# Reshaping a nanobody against a Streptomyces DUF6262 family protein

The target, a DUF6262 family protein from Streptomyces (possibly one domain of it): MSTRAGRRGPGGSGSDPARNRHEYTRAKAIQALHEIDAAGMAVTFDAVARAADVSRSWLYTQPDLRAEIERLQAEQQRASADPVPALQQAL

The starting nanobody: EVQLVESGGGLVQPGGSLRLSCAASGFTIRNMLMAWFRQAPGKEREFVAESAWGEPTEYGASVVGRFTMSRDDSKNTVYLQMNSLRAEDTAVYYCAAIDESNPLKPSLYWGQGTLVTVSS

This is the structural model for those sequences.
Amino acid sequence: MSTRAGRRGPGGSGSDPARNRHEYTRAKAIQALHEIDAAGMAVTFDAVARAADVSRSWLYTQPDLRAEIERLQAEQQRASADPVPALQQAL
Amino acid sequence: EVQLVESGGGLVQPGGSLRLSCAASGFTIRNMLMAWFRQAPGKEREFVAESAWGEPTEYGASVVGRFTMSRDDSKNTVYLQMNSLRAEDTAVYYCAAIDESNPLKPSLYWGQGTLVTVSS
Repeated sequence: MSTRAGRRGPGGSGSDPARNRHEYTRAKAIQALHEIDAAGMAVTFDAVARAADVSRSWLYTQPDLRAEIERLQAEQQRASADPVPALQQAL
Repeated sequence: EVQLVESGGGLVQPGGSLRLSCAASGFTIRNMLMAWFRQAPGKEREFVAESAWGEPTEYGASVVGRFTMSRDDSKNTVYLQMNSLRAEDTAVYYCAAIDESNPLKPSLYWGQGTLVTVSS
């Protein structure tokens, strides 16, 4: 993701810029994840990456985000109404 | 078994160029999301580029316009052409392969890394 993981990660003046870019990228991914779930849409790595404008490979490197996506997917499967396959295709 | 071997790292002056290679064995790269990451000492690992068959190549904001990732499926190898190198590009560069065949639980594999030093 040339325009995803790092595109909007500005350095904060007078702070730790590398840490701030990382935290901003993570915050975008966490927010996108929860918004997808709240909308009743399928929570997948691809959907989260696109919604958060982060690279898909970067997401795979984040153990806590991987675990949360897996947890929400399992919850969706238990509570699943029908159109999950259609939602995955739409995203 | 999956193996990734990076090569092509070295010492280069600012403004210079290097081409990194990542030779894969144990799988075909056509079936994988392939990526480059880099890590400078004491810093978080940074996304550089990713490529999957049939998808546009994506780049990190810090390298877009200067780096080009490519694939040679016949040699089972990916490349990273690095132009207009800067001191902040100094890092160990890692090749990664992600098996997305189970999209709910992808498998991630790393190479050993190749060091790039950009210094006057």

The site was largely helical, centred on target R56, S57, W58, Y60 and T61. Binder L33 in CDR1 and I98 and E100 in CDR3 gathered around target Y60, while binder E55 and E100 formed salt bridges with target R56. The nanobody's framework covered target W58 and T61, and its CDR3 tip reached target Q73.

All structures and binding effects here are model predictions, and experiments might show something different. Numbering is sequential along each chain, without an antibody scheme. Every substitution was in the binder, and each mutant was built from and compared with the parent, the best design up to that point.

## The CDR3 loop and target Y60

With L104->G and P106->S, the binder likely ranked far above the parent in predicted binding. L104 had rested on target Q73, whereas glycine only grazed target E70. P106 had touched target F45 and Y60, with a backbone hydrogen bond to R66. Serine kept Y60 and bonded to target E70 through both side chain and backbone, which proline, lacking a hydroxyl and an amide hydrogen, cannot do. This plausibly outweighed the lost packing, including that of binder E100 on target R56. The mutant became the parent.

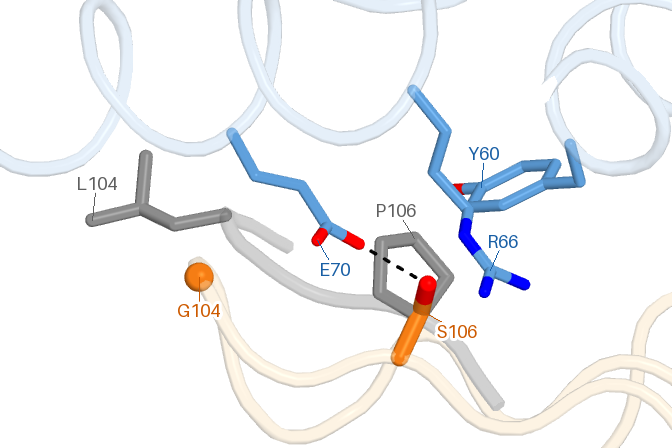
L104->G and P106->S near target Y60, R66 and E70, with the old binder laid onto the new pose, old side chains gray, new ones orange and target residues blue. In every panel, a dashed line is a polar contact in that particular model; the text counts only contacts that most of the models share.

Binding was next assessed for I98->S with P103->R, and this mutant was predicted to bind much less strongly than the parent. I98 had lain against target S57 and Y60, while P103 only brushed target Q73 and Q77. The mutant could not be placed reliably, so blaming the lost hydrophobic bulk at 98 would be a guess.

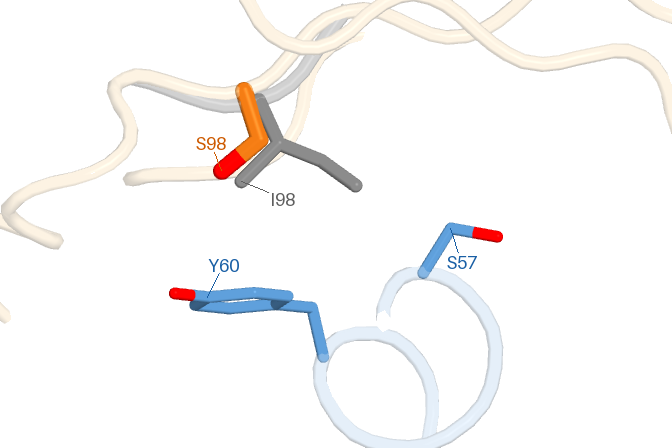
I98->S by target S57 and Y60, with the mutant laid onto the parent's pose.

Predicted binding after P103->A and G104->S was, tentatively, unchanged. A103 made a backbone hydrogen bond to target Q73, and S104 skimmed target E70, A74 and Q77. The loop tip seemed to accept these small residues without profiting, and the parent stayed.

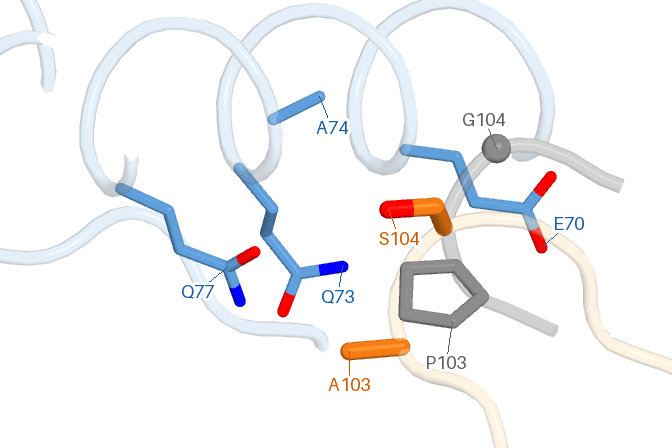
P103->A and G104->S beside target E70, Q73, A74 and Q77.

The mutant carrying I98->V and S106->V was weighed against the parent, and its computed binding was judged far worse. Valine at 98, a carbon shorter than isoleucine, kept target Y60 but lost S57. Valine at 106, with no hydroxyl, gave up the bonds to target E70 and made a backbone bond to R66. Either loss could have mattered.

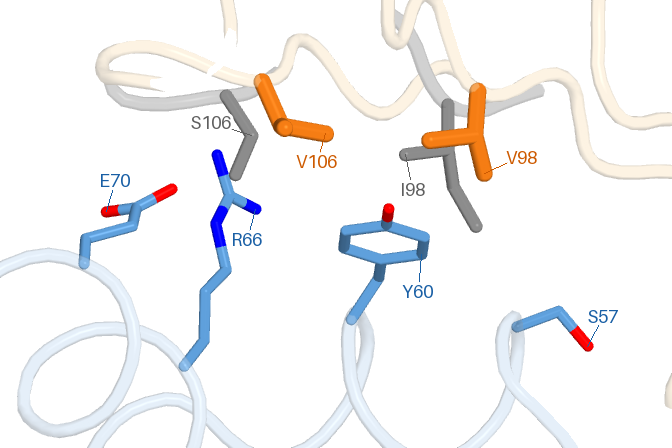
I98->V and S106->V among target S57, Y60, R66 and E70.

In the G104->P, S106->P mutant, predicted recognition of the target was much poorer than in the parent. P104 touched target E70 as lightly as glycine had. P106 still leaned on target Y60 but made no hydrogen bond to E70, the clearest visible loss.

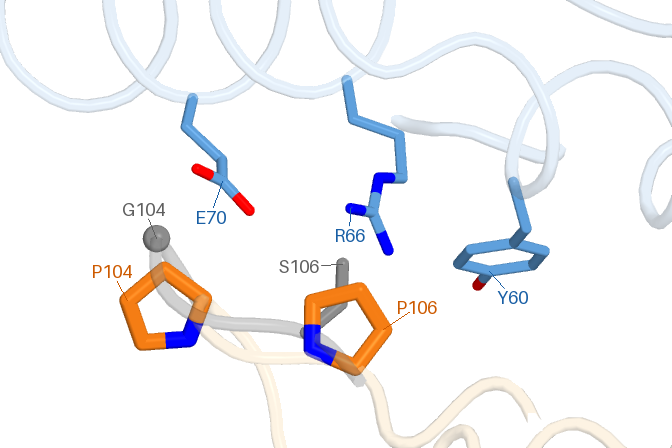
G104->P and S106->P near target Y60, R66 and E70.

Engineered into the parent, I98->F and P103->N greatly loosened predicted binding. Phenylalanine retained target S57 and Y60 and added T61, while N103 had no lasting contact. The contacts did not explain so large a drop, though a rigid ring may fit poorly where a branched chain had sat.

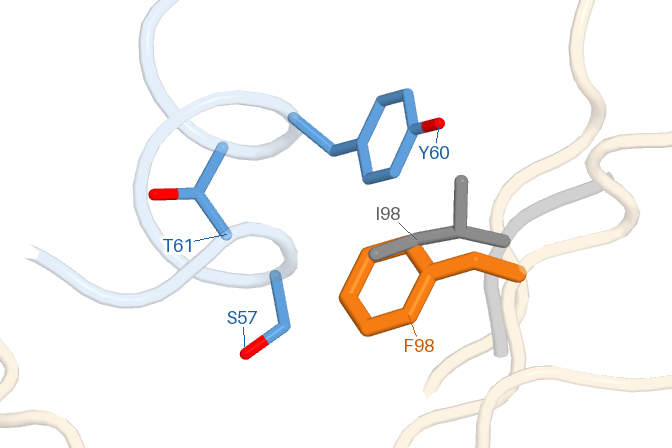
I98->F against target S57, Y60 and T61.

## CDR1, CDR2 and the CDR3 tip

With M32->Y and G104->P, the binder likely ranked above the parent in predicted binding. Neither residue at 32, in CDR1, held a steady target contact. P104, unlike glycine, settled against target E70 and A74, and the backbone of binder P103 bonded to target Q77. Binder S106 lost its backbone bond to target E70 but kept the side-chain one, and now also bonded to R66.

Proline may have stiffened the tip usefully, although an indirect effect of Y32 could not be excluded. Its presence here also suggested that S106->P had been the trouble in the earlier double-proline mutant. This design became the parent, carrying Y32, P104 and S106.

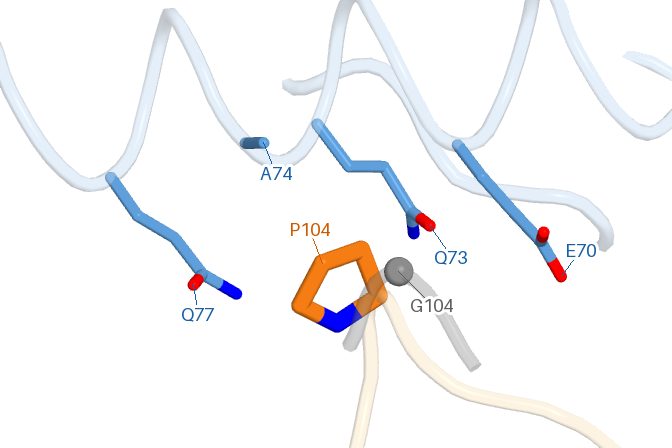
G104->P beside target E70, Q73, A74 and Q77.

When E58->D and I98->F were assessed together, the mutant was expected to bind far less strongly than the parent. Position 58, in CDR2, had no stable contact before or after. F98 touched target Y60 but not S57, the pose moved, and the tip lost its hold on target E70, A74 and Q77. Phenylalanine at 98 was common to this and an earlier large drop, making it the likelier cause.

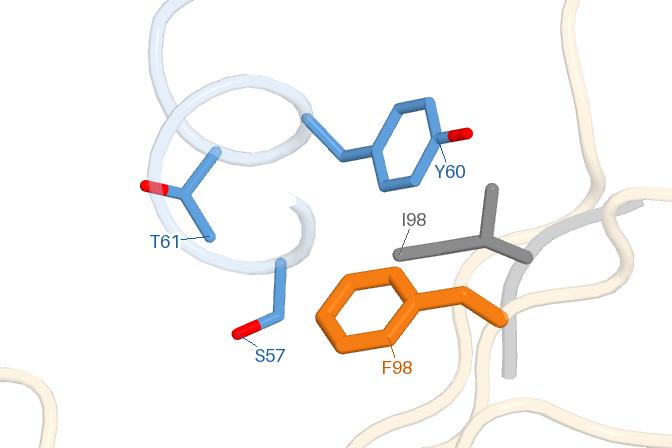
I98->F near target S57, Y60 and T61.

Modelled binding after P104->I and S106->P was, tentatively, much reduced. Isoleucine merely grazed target E70, where proline had pressed on E70 and A74. P106 kept target Y60 and the backbone bond to R66, but could not replace serine's side-chain bonds to R66 and E70. The binder shifted, and its P103 let go of target Q77.

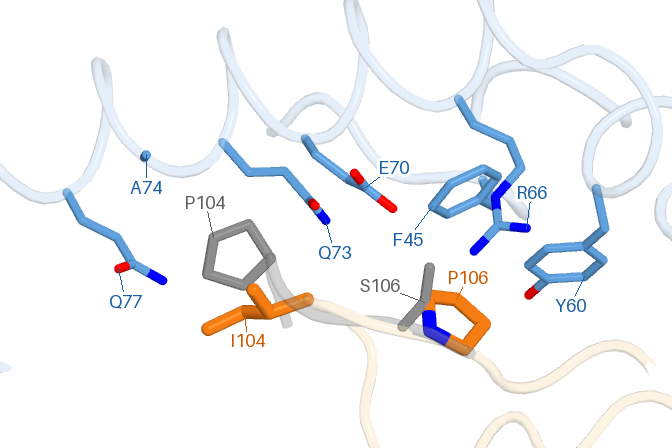
P104->I and S106->P near target Y60, R66, E70 and A74.

Set against the parent, the P103->L, L108->P mutant was judged far worse in predicted binding. L103 left target Q77 for F45 and Y60, while P108 added target Y60 to leucine's contact with T61. In the altered pose, binder P104 moved from target A74 toward F45 and R66, and binder S106 lost target Y60 and a bond to R66. The new hydrophobic contacts apparently came at the cost of the loop's arrangement.

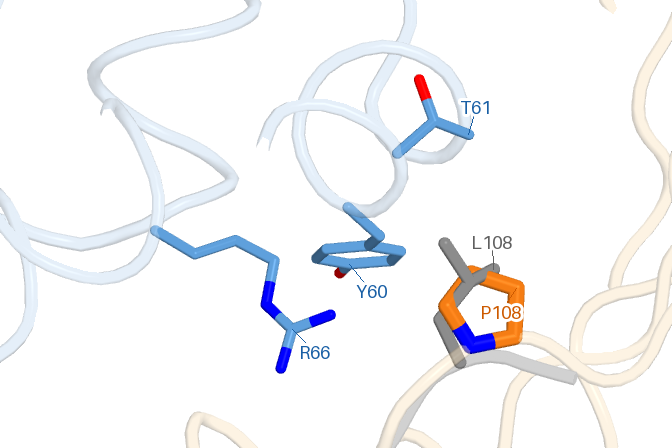
L108->P by target Y60, T61 and R66.

With P104->L and S106->P, computed recognition of the target was far poorer than in the parent. These substitutions restored the starting CDR3, and its old contacts returned: L104 on target Q73, P106 on target F45 and Y60, and binder E100 on target R56. Serine's side-chain bonds and the link to target Q77 disappeared. Evidently Y32 could not make up for the original loop.

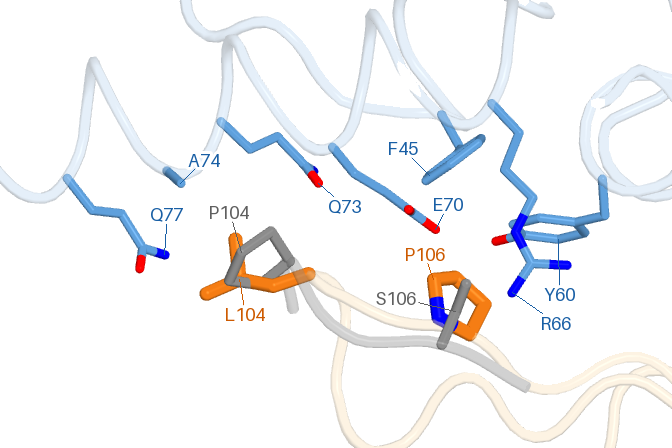
P104->L and S106->P among target F45, Y60, R66, E70 and Q73.

## Around target R56 and Y60

Introduced into the parent, L33->M and E55->Y preserved predicted binding. Methionine, hydrophobic and similar in size to leucine, covered the same target R56, S57 and Y60. Y55 replaced a salt bridge to target R56 with packing, as aromatic rings often do against arginine. That bridge therefore looked replaceable, unless the two effects cancelled. The parent was retained.

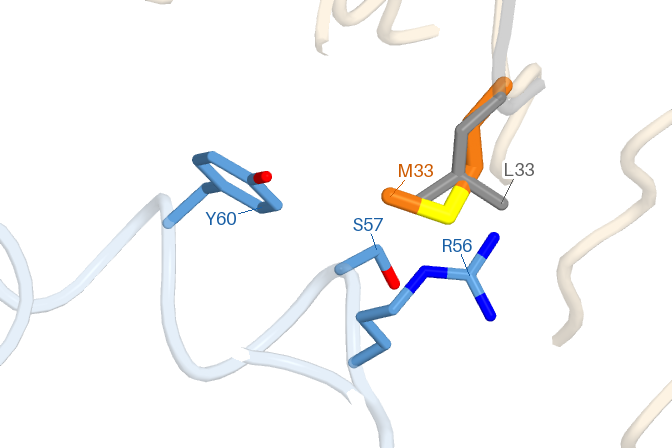
L33->M against target R56, S57 and Y60.

With E100->D and P104->N, the binder likely ranked below the parent in predicted binding. Aspartate kept the packing and hydrogen bond with target Y60 but lost the salt bridge to R56, presumably for lack of reach. N104 gave up target E70, kept A74 and bonded to Q77, while binder P103 switched its bond to target Q73. The missing bridge was a plausible cause, but was not tested alone.

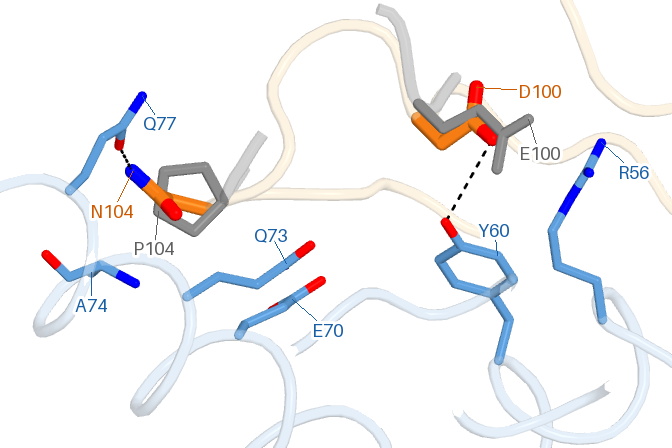
E100->D and P104->N near target R56, Y60, A74 and Q77.

Binding was also assessed for L33->I with S106->L, a mutant predicted to bind much more weakly than the parent. Isoleucine, branched closer to the backbone, made only glancing contact with target R56, S57 and Y60. L106 lay against target Y60 and R66 without serine's hydrogen bonds. The pose changed, and the tip released target A74 and Q77.

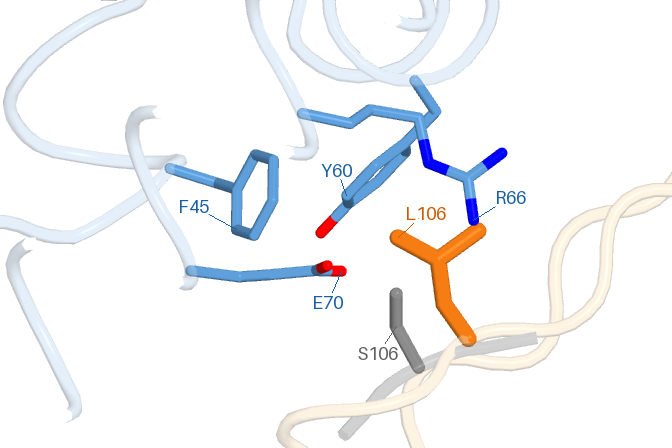
S106->L near target F45, Y60, R66 and E70.

Predicted binding after E100->R and P103->G fell sharply, on a tentative reading. R100 still touched target Y60, but lost the hydrogen bond and put a positive charge beside target R56, where a salt bridge had been. G103 lost target Q77 and only brushed E70. As the binder moved, its P104 left target E70 and its E50 paired with target R56. Charge repulsion and a looser tip could both have contributed.

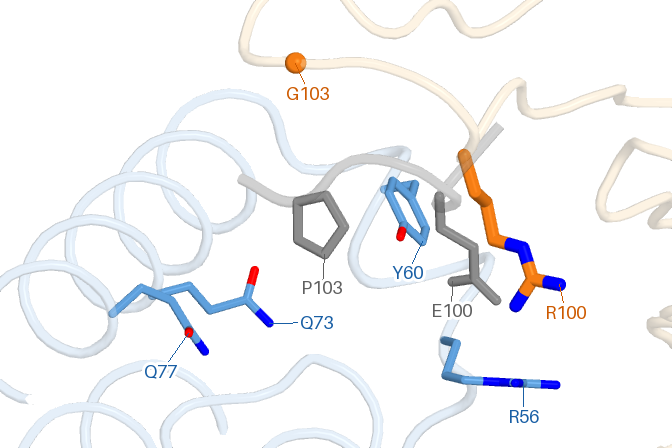
E100->R and P103->G near target R56, Y60, Q73 and Q77.

## The flanks of the binding loops

The A35->I, L108->K mutant was compared with the parent, and its modelled binding was judged far worse. A35 had just reached target S57, and L108 had rested on target T61. No dependable pose emerged, so crowding by isoleucine and the cost of burying lysine's charge remained conjectures.

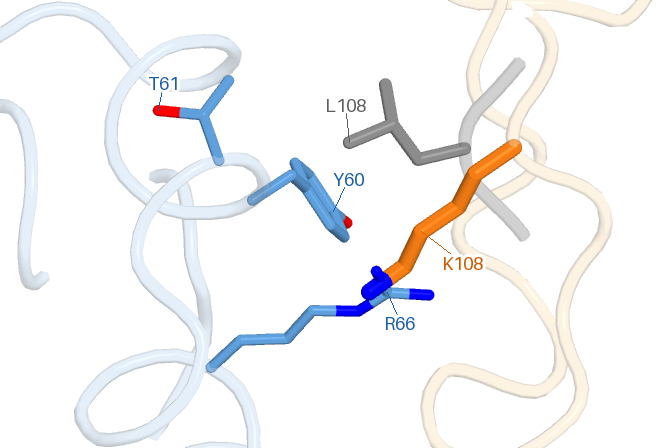
L108->K near target Y60, T61 and R66, with the mutant laid onto the parent's pose.

In the T57->I, E58->L mutant, predicted recognition of the target was about equal to the parent's. Neither CDR2 position engaged the target steadily before or after, so the added hydrophobic surface presumably had nothing to cover. The substitutions were not kept.

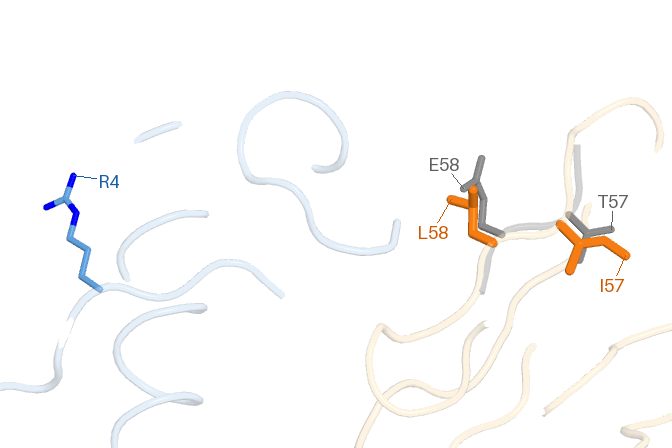
T57->I and E58->L, shown with target R4.

Built into the parent, S107->W and L108->K greatly weakened predicted binding. S107 had lightly touched target R66, next to binder L108 on target T61. This mutant also lacked a trustworthy pose. The shared lysine at 108 came under suspicion, but both mutants had introduced a bulky residue as well.

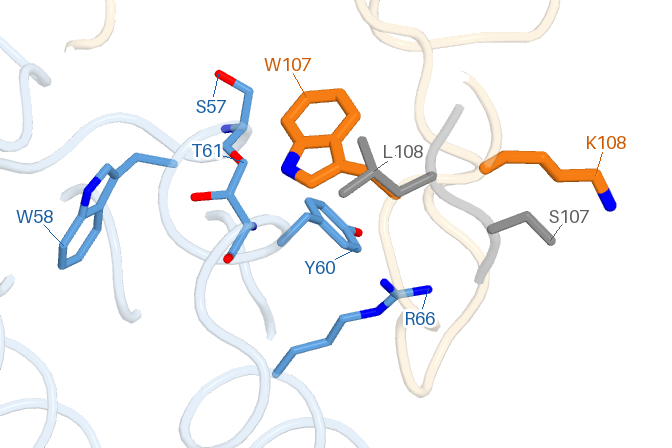
S107->W and L108->K near target Y60, T61 and R66, with the mutant laid onto the parent's pose.

With E58->K and S106->P, the binder likely ranked far below the parent in predicted binding. K58 gained only a faint contact with target V54. P106 again lacked serine's side-chain bonds to target R66 and E70. The pose shifted, and although binder E100 packed against target R56, the tip lost E70, A74 and Q77. Since position 58 had tolerated leucine, proline at 106 was the more probable cause.

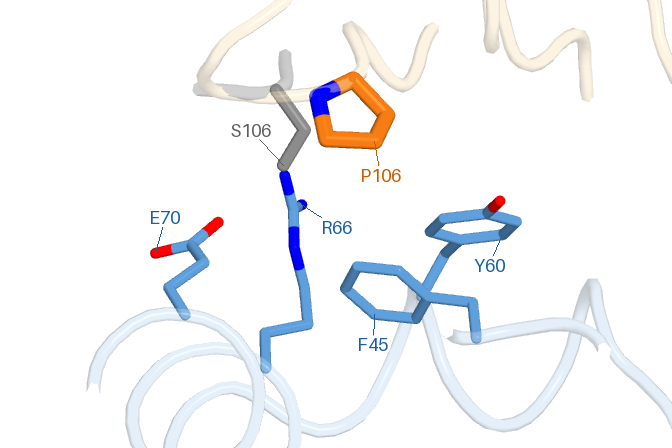
S106->P near target F45, Y60, R66 and E70.

## What this target wants

The best design carried M32->Y, L104->P and P106->S. It was predicted to bind far better than the starting nanobody, with a confidently modelled interface.

Its sequence: EVQLVESGGGLVQPGGSLRLSCAASGFTIRNYLMAWFRQAPGKEREFVAESAWGEPTEYGASVVGRFTMSRDDSKNTVYLQMNSLRAEDTAVYYCAAIDESNPPKSSLYWGQGTLVTVSS

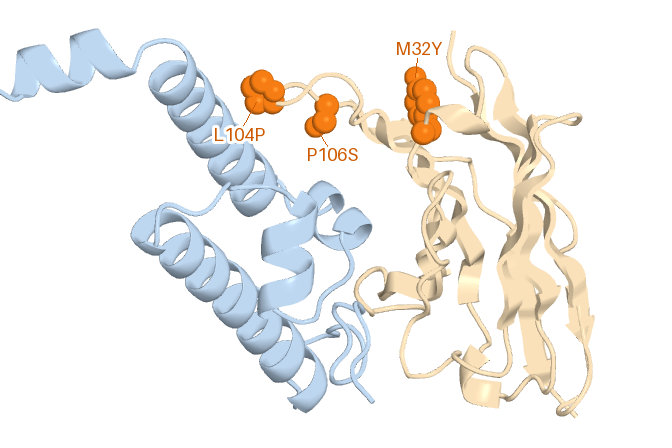
The final complex, with the target pale blue, the binder pale orange and side chains that differ from the start as orange spheres.

The predictions favor a small hydrogen-bonding side chain at binder 106, where serine lay on target Y60 and bonded to R66 and E70. Every mutant that replaced it with proline, valine or leucine fared far worse. At the tip they favor P104 against target E70 and A74, with the backbone of binder 103 free to reach target Q77.

Around target R56, S57 and Y60, they favor isoleucine at binder 98, leucine or methionine at 33, and glutamate at 100, which is long enough to engage both R56 and Y60. Binder 55 accepted glutamate or tyrosine, and binder 57 and 58 offered no evident gain. Leucine at binder 108 covered target T61. Binder F37, E44, F47, E50, A61 and W110 also contacted the target but were never varied.

The predictions argue against resizing binder 98, placing a positive charge beside target R56, putting lysine or proline at binder 108, and trading the hydrogen bonds of CDR3 for hydrophobic bulk. Because substitutions were always made in pairs, each of these preferences remains an inference.